The target is a 2-oxoacid:acceptor oxidoreductase family protein from Candidatus Helarchaeota archaeon.

Target sequence: MRIWNMLICGIGGQGVMLIKRILENAALREKLQGGKIRKMIGAEKHGLSQREGATDVYTRFLILEPNEKYDDLLLTSPTLFYGDADLAIGVEPVELLRNAIYFSEKTFIILNTRSFPPCAVISGLMEYPSIETIVNAIKDISGSSKILLVDASTIAIERFNNALRTNMILLGVTYATNHLPLKLSSIQAVIREKVPEPDDNLTAFDYGIETGKKLMESI

Starting minibinder: EDFKEISLKEFKKISKKFKKLFKWFKENLDDDDFDDDFDEDFDDEKFNKRLKKASKYAKENGKKFVQFGKAIGEFDKNGKLVKLYLIDGPEIDL

Backbone model:
Amino acid sequence: MRIWNMLICGIGGQGVMLIKRILENAALREKLQGGKIRKMIGAEKHGLSQREGATDVYTRFLILEPNEKYDDLLLTSPTLFYGDADLAIGVEPVELLRNAIYFSEKTFIILNTRSFPPCAVISGLMEYPSIETIVNAIKDISGSSKILLVDASTIAIERFNNALRTNMILLGVTYATNHLPLKLSSIQAVIREKVPEPDDNLTAFDYGIETGKKLMESI
Amino acid sequence: EDFKEISLKEFKKISKKFKKLFKWFKENLDDDDFDDDFDEDFDDEKFNKRLKKASKYAKENGKKFVQFGKAIGEFDKNGKLVKLYLIDGPEIDL
């Protein structure tokens, strides 16, 4: 048996909650079909420090082998302990770094490299740090060297004329890394059945998969 | 709040990571809104001072468990640290 831990870091309006909802519903679908995932628990955290609109989500799966028995006392907390993340998705680069305490050498990290700057940066009060600076800090703090960079925001705007597709592209890239303990068909079924504009979002998700495959080939 | 048993070595590793994180945000975004109690809990020098105070308190008052910041120490009759527990901390919105 194992507990699989995931963190998604962003700000409000970036679709962090939708990604979490898709993953949890896909896991529930697999559980109801007799799959290995026996329990899923999650939480959301909003607002921290000076940054308004921070939205971080935690998702944890209890995964059992076919001959293992379920125990109700397994996986009782929705929050991660420090260094426990298996997978992290940064929709917003600075917010991903803010959560680096949850990462370790084992953590696979996917970072969207184009940001929607916070209000202080937009108003000219602060400068947004470079992606290189943020990545170096994540490596130094977490010890992880498993960081995949993708500019899903530019893809969403240029390919789909819609910045709201960033989350589905990131989810597709994430699937292509083979770090999600979920079947493709489960994720696609949830998008088709429970996500608005399902055809458009499935197209963005599929494009994300192809993007992620190409990125994984070059590392 | 949940408690997790950790070693002193593990606590020091976590402390170093938080110090790096706080320094980075201060230097790069002038962001010092990190919780002051949080910063004090994970600074090695401040932690060691709090541990010494907790050890003395435990010995003098016959207490087995003493909380200091986000840590709980389990002490023997002589005030020696036997086990350390860390209160994990992120706020959870429903």

All structures and effects on binding described here are computed predictions, not measurements.

## Step 1: Lys17 and Leu21

With isoleucine in place of Lys17 and tryptophan in place of Leu21, predicted binding is far weaker. In the parent (the best design so far, here the starting one), these first-helix residues lie against target Ile141, plus Ile101 and Leu97 respectively. The variant has no reliable placement; tryptophan may crowd this hydrophobic patch.

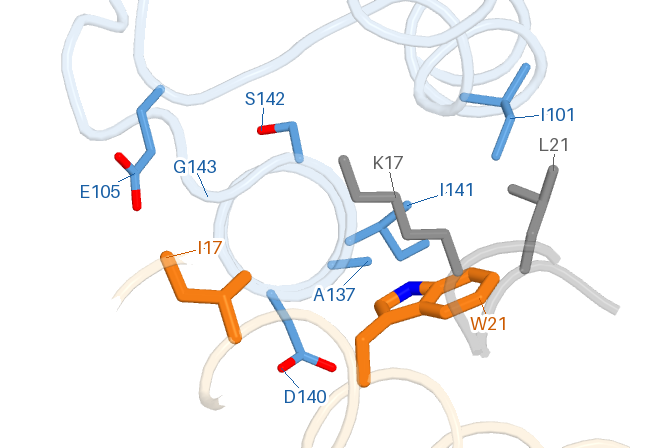
Binder Ile17 and Trp21 overlaid near target Ile101 and Ile141, with old side chains gray, new ones orange and target residues blue. These views use one predicted model apiece and draw its polar contacts as dashes; the discussion ignores those that don't recur across predictions.

## Step 2: Phe18, Lys70 and Asp88

Leucine in place of Phe18, proline in place of Lys70 and glycine in place of Asp88 leave predicted affinity about unchanged. The smaller Leu18 keeps target Ile101 but loses Tyr82, while the binder's Pro70 and Gly88 only graze the target.

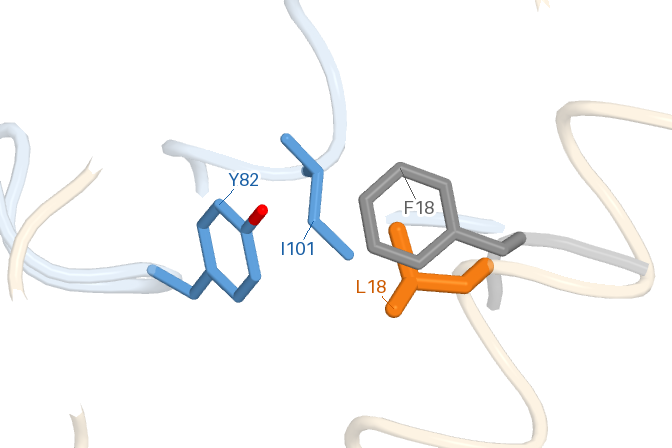
Leucine in place of Phe18, beside target Tyr82 and Ile101.

## Step 3: Glu1 and Phe18

Predicted affinity rises with threonine in place of Glu1 and leucine in place of Phe18. Thr1 makes no lasting contact, Leu18 again keeps only target Ile101, and the binder shifts, its Lys20 leaving target Ile141. These contacts do not explain the gain. The variant becomes the parent.

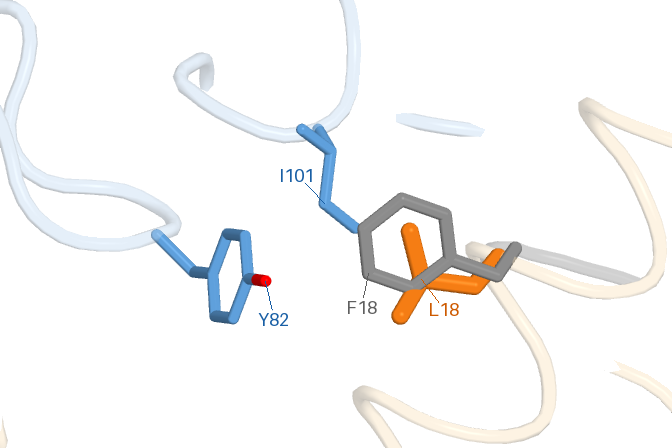
Leucine in place of Phe18, with target Tyr82 and Ile101.

## Step 4: Lys17 and Asp31

Leucine in place of Lys17 and serine in place of Asp31 make predicted binding much weaker. The binder's placement becomes uncertain. Serine cannot reproduce Asp31's salt bridge with target Arg98, and leucine lacks Lys17's reach and charge; either could matter.

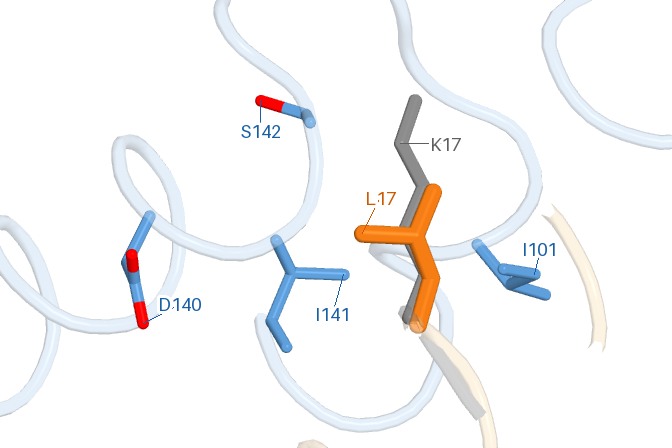
Leucine in place of Lys17, near target Ile101 and Ile141.

## Step 5: Asp30 and Leu86

Given tryptophan in place of Asp30 and proline in place of Leu86, predicted affinity falls sharply. No credible complex emerges. Asp30 has no stable target contact, whereas Leu86 rests on target Phe81 from a strand, which proline, lacking a backbone NH, could distort.

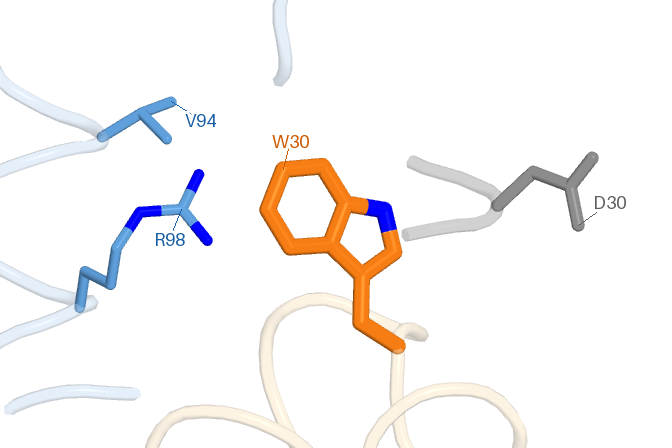
Tryptophan in place of Asp30, overlaid near target Val94 and Arg98.

## Step 6: Lys4 and Ile14

With glutamate in place of Lys4 and leucine in place of Ile14, predicted binding is far weaker. The docking is unresolved. In the parent, Ile14 meets target Tyr82, while Lys4 lies along target Phe81 and pairs with Asp84, which glutamate would probably repel.

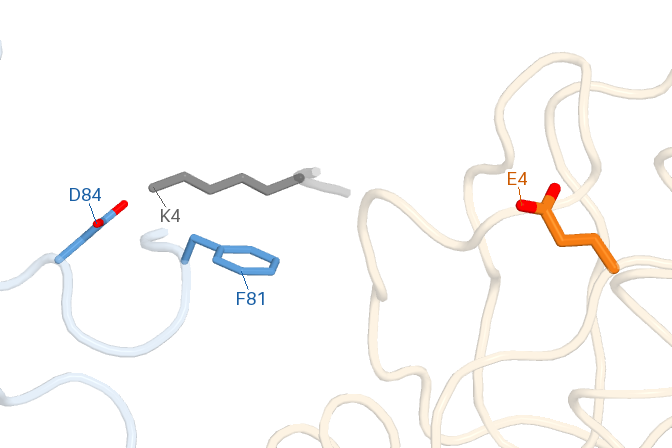
Glutamate in place of Lys4, overlaid beside target Phe81 and Asp84.

## Step 7: Lys4 and Leu21

Predicted affinity falls steeply with isoleucine in place of Lys4 and asparagine in place of Leu21. Again no placement is dependable. Isoleucine cannot pair with target Asp84, and polar asparagine seems ill suited to target Leu97 and Ile141.

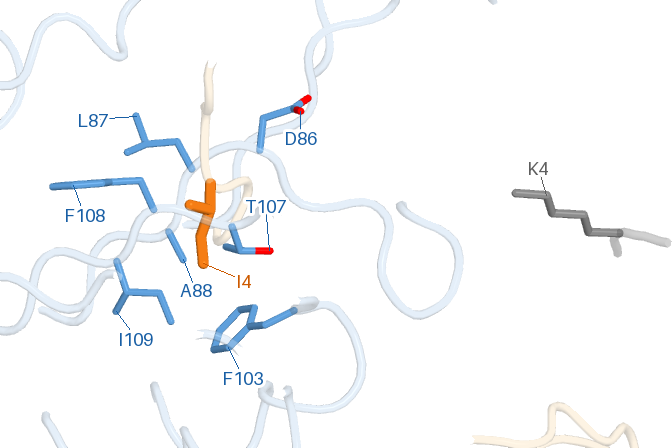
Isoleucine in place of Lys4, overlaid with target Asp86, Leu87 and Phe103.

## Step 8: Leu86 and Asp88

Valine in place of Leu86 and asparagine in place of Asp88 make predicted binding stronger. Both strand positions still touch target Phe81, and Asn88 adds hydrogen bonds to target Ser77 and Thr79. Its amide can donate hydrogen bonds, unlike aspartate, which may explain the gain, though strand-friendly valine could contribute. Both substitutions carry forward.

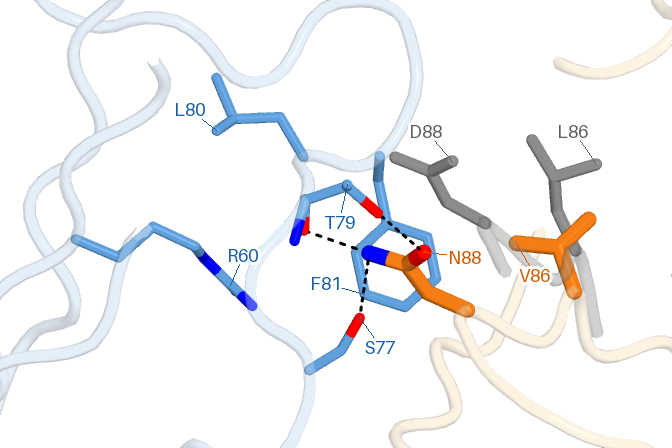
Val86 and Asn88 near target Ser77, Thr79 and Phe81, with the old binder overlaid.

## Step 9: Leu18 and Leu29

With methionine in place of Leu18 and lysine in place of Leu29, predicted affinity falls a long way. The complex is poorly defined. The parent's Leu18 touches target Ile101, and its loop residue Leu29 covers target Met126 and Pro129, a nonpolar surface where a charge may be costly.

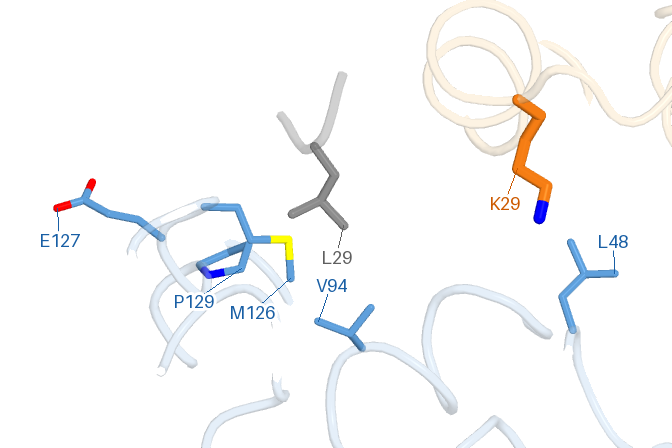
Lysine in place of Leu29, overlaid near target Met126 and Pro129.

## Step 10: Asp2, Glu60 and Val86

Isoleucine in place of Asp2, lysine in place of Glu60 and lysine in place of Val86 leave predicted binding much weaker. No trustworthy arrangement appears. Isoleucine cannot supply Asp2's salt bridge to target Arg60 or its side-chain hydrogen bonding to Thr76. Lys86 puts a charge where valine meets target Phe81, while binder Glu60 has no regular partner to lose.

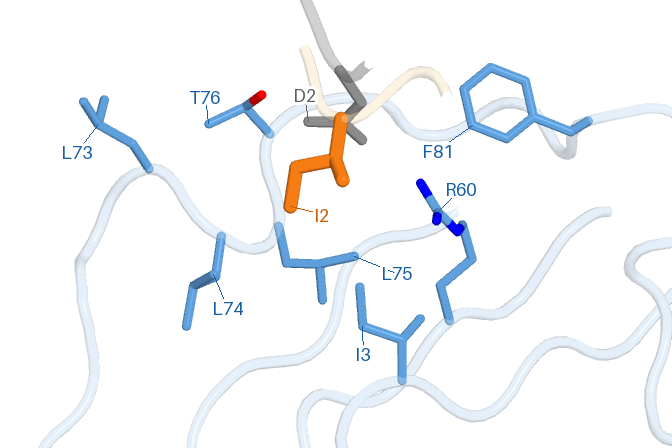
Isoleucine in place of Asp2, near target Arg60, Thr76 and Phe81.

## Step 11: Asp2, Leu18 and Phe34

Predicted binding is far weaker with glutamate in place of Asp2, tyrosine in place of Leu18 and leucine in place of Phe34. The binder has no convincing position. Glutamate may be too long for Asp2's hydrogen bonds, tyrosine adds bulk beside target Ile101, and leucine removes the ring lying against target Arg98.

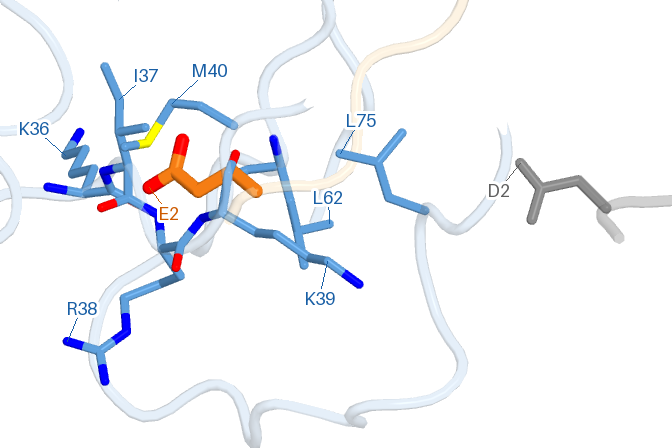
Glutamate in place of Asp2, overlaid with target Arg38, Lys39 and Leu75.

## Step 12: Asp2, Lys17 and Phe42

With glutamate in place of Asp2, isoleucine in place of Lys17 and tryptophan in place of Phe42, predicted affinity falls heavily. The docking is again uncertain. Glu2 and Ile17 each recur from earlier losses, and tryptophan enlarges a ring that touches target Tyr82, so the cause remains open.

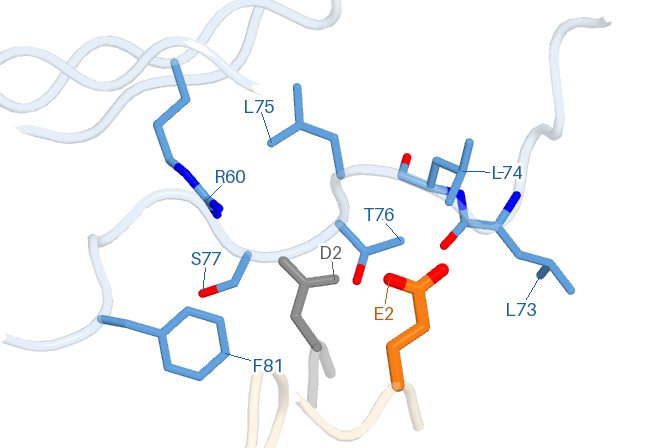
Glutamate in place of Asp2, overlaid near target Arg60, Thr76 and Ser77.

## Step 13: Leu18, Lys46 and Ala71

Methionine in place of Leu18, valine in place of Lys46 and leucine in place of Ala71 make predicted binding stronger. Flexible Met18 reaches both target Ile101 and Tyr82; the other two stay off the interface. Binder Lys17 gains a hydrogen bond to target Phe103's backbone, and binder Asp39 meets Tyr82. Methionine's presence here suggests that Lys29 drove the loss in step 9. This variant is the new parent.

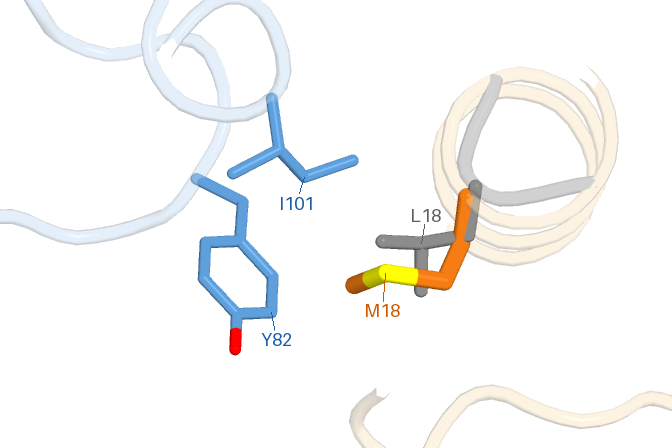
Methionine in place of Leu18, beside target Tyr82 and Ile101.

## Step 14: Lys4 and Lys70

Predicted affinity falls with alanine in place of Lys4 and arginine in place of Lys70. Position 70 still just brushes target Tyr82, but Ala4 loses target Phe81 and Asp84, and binder Asp2 loses its bonds to the backbone of target Thr76 and Ser77. Other binder residues move onto Phe81, apparently without compensating.

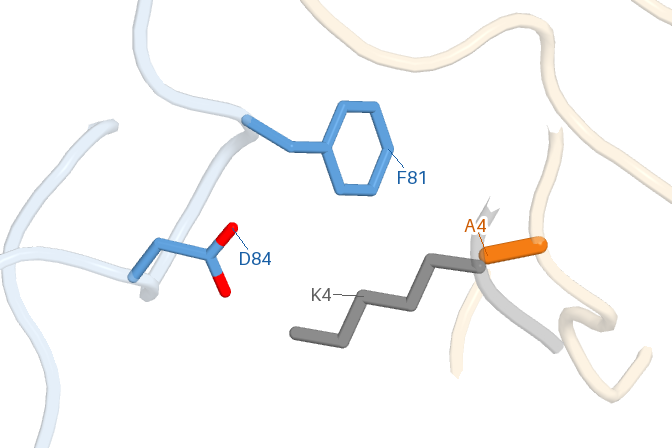
Alanine in place of Lys4, near target Phe81 and Asp84.

## Step 15: Asp2, Lys4 and Asn88

With isoleucine in place of Asp2, valine in place of Lys4 and serine in place of Asn88, predicted binding is much weaker. Ile2 still touches target Thr76 and Ser77, but the salt bridges to target Arg60 and Asp84 vanish, as does Asn88's bond to target Thr79. Nonpolar contact seems a poor replacement for this polar network.

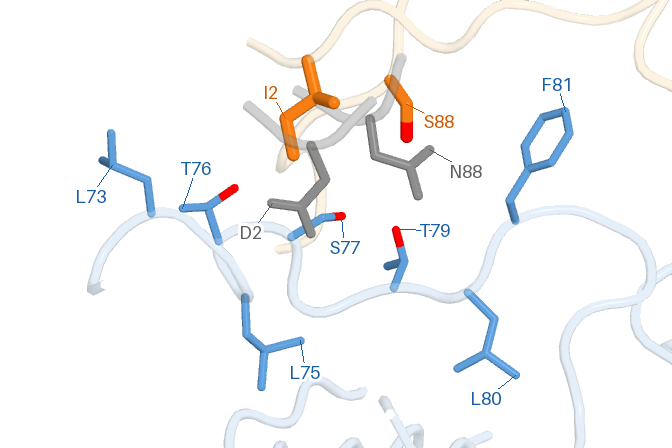
Binder Ile2 and Ser88 near target Thr76, Ser77 and Thr79.

## Step 16: Ile14 and Asp32

Leucine in place of Ile14 and asparagine in place of Asp32 bring a large fall in predicted affinity. Leu14 keeps target Tyr82 and adds Ile101, while Asn32 gives up a faint contact with target Gln50. Binder Asp37 loses its salt bridge to target Lys45, but the contacts hardly explain so large a drop.

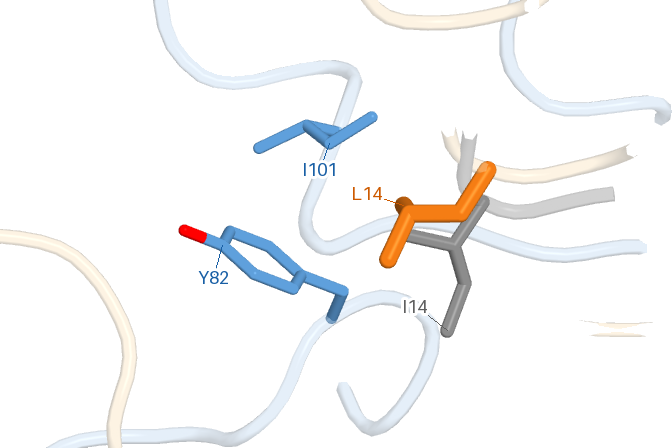
Leucine in place of Ile14, beside target Tyr82 and Ile101.

## Step 17: Leu21 and Phe25

Predicted binding is far weaker with alanine in place of Leu21 and leucine in place of Phe25. Ala21 keeps target Ile141 but loses Leu97, Ala100 and Ile101; Leu25 keeps target Arg98 but loses Val94 and Leu97. The smaller side chains probably leave this hydrophobic surface underfilled.

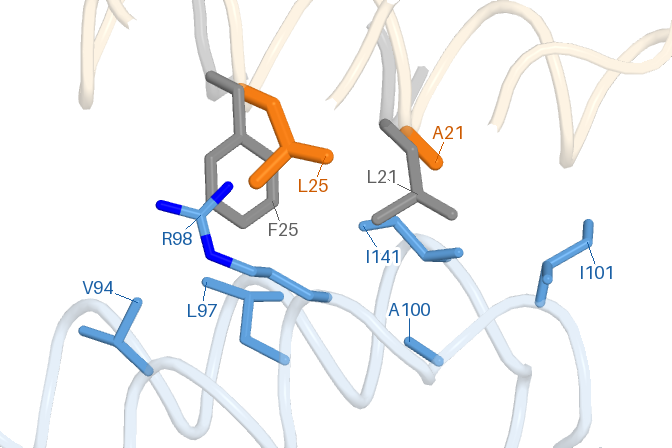
Binder Ala21 and Leu25 facing target Val94, Leu97, Arg98 and Ile141.

## Step 18: Asp2, Lys4 and Phe42

With isoleucine in place of Asp2, glutamate in place of Lys4 and tyrosine in place of Phe42, predicted affinity falls. Tyr42 stays on target Tyr82, but Ile2 and Glu4 leave the target, and binder Asn88 releases target Thr79 and Phe81. Losing these strand anchors is the likely cause.

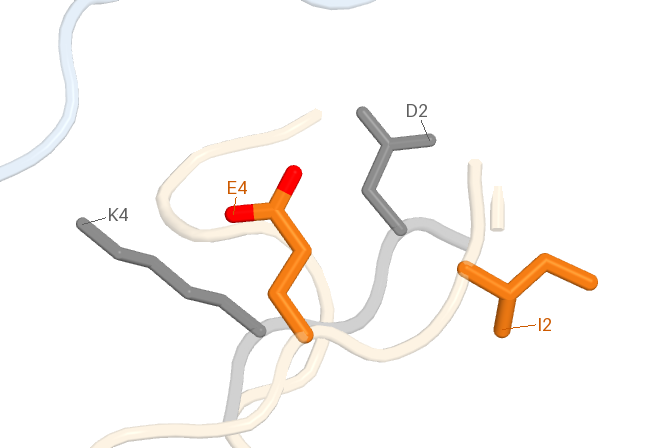
Binder Ile2 and Glu4, with the old binder overlaid and no target residue close enough to draw.

## What the predictions favor

The best design comes from step 13 and carries Thr1, Met18, Val46, Leu71, Val86 and Asn88. Its predicted binding is far stronger than the starting design's.

Final minibinder: TDFKEISLKEFKKISKKMKKLFKWFKENLDDDDFDDDFDEDFDDEVFNKRLKKASKYAKENGKKFVQFGKLIGEFDKNGKLVKLYVINGPEIDL

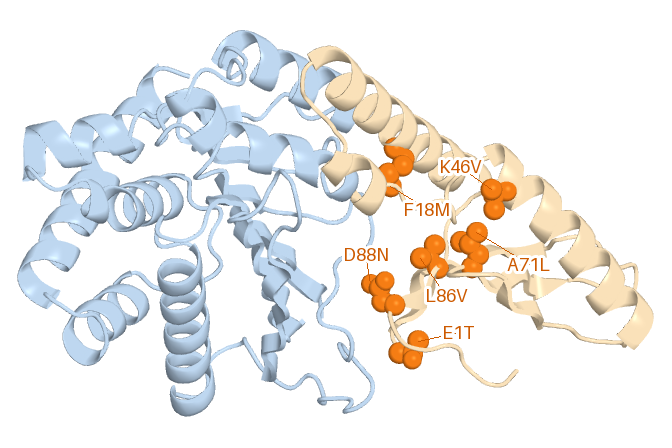
The final complex, with the target pale blue, the binder pale orange and substituted side chains as orange spheres.

Because substitutions always come in groups, individual preferences are inferences. The predictions favor a nonpolar helix face, with binder Leu21, Trp24, Phe25 and nearby Leu29 covering target Val94, Leu97, Pro129 and Ile141. Binder Ile14 and Met18 cover target Tyr82 and Ile101, beside a long, polar-tipped Lys17 that reaches target Phe103's backbone.

On the binder's strands, they favor Asp2 for target Arg60 and Thr76, Lys4 for Asp84 and Phe81, compact Val86 on Phe81, and Asn88 for Thr79. Binder Lys20 and Asp37 add salt bridges to target Asp140 and to Lys45 and Arg51, respectively.

The predictions argue against replacing binder Asp2, Lys4 or Lys17, resizing Leu21, shrinking Phe25, or putting charge at 29 or 86 or proline at 86. Even leucine in place of Ile14 appears only in designs with much weaker predicted binding.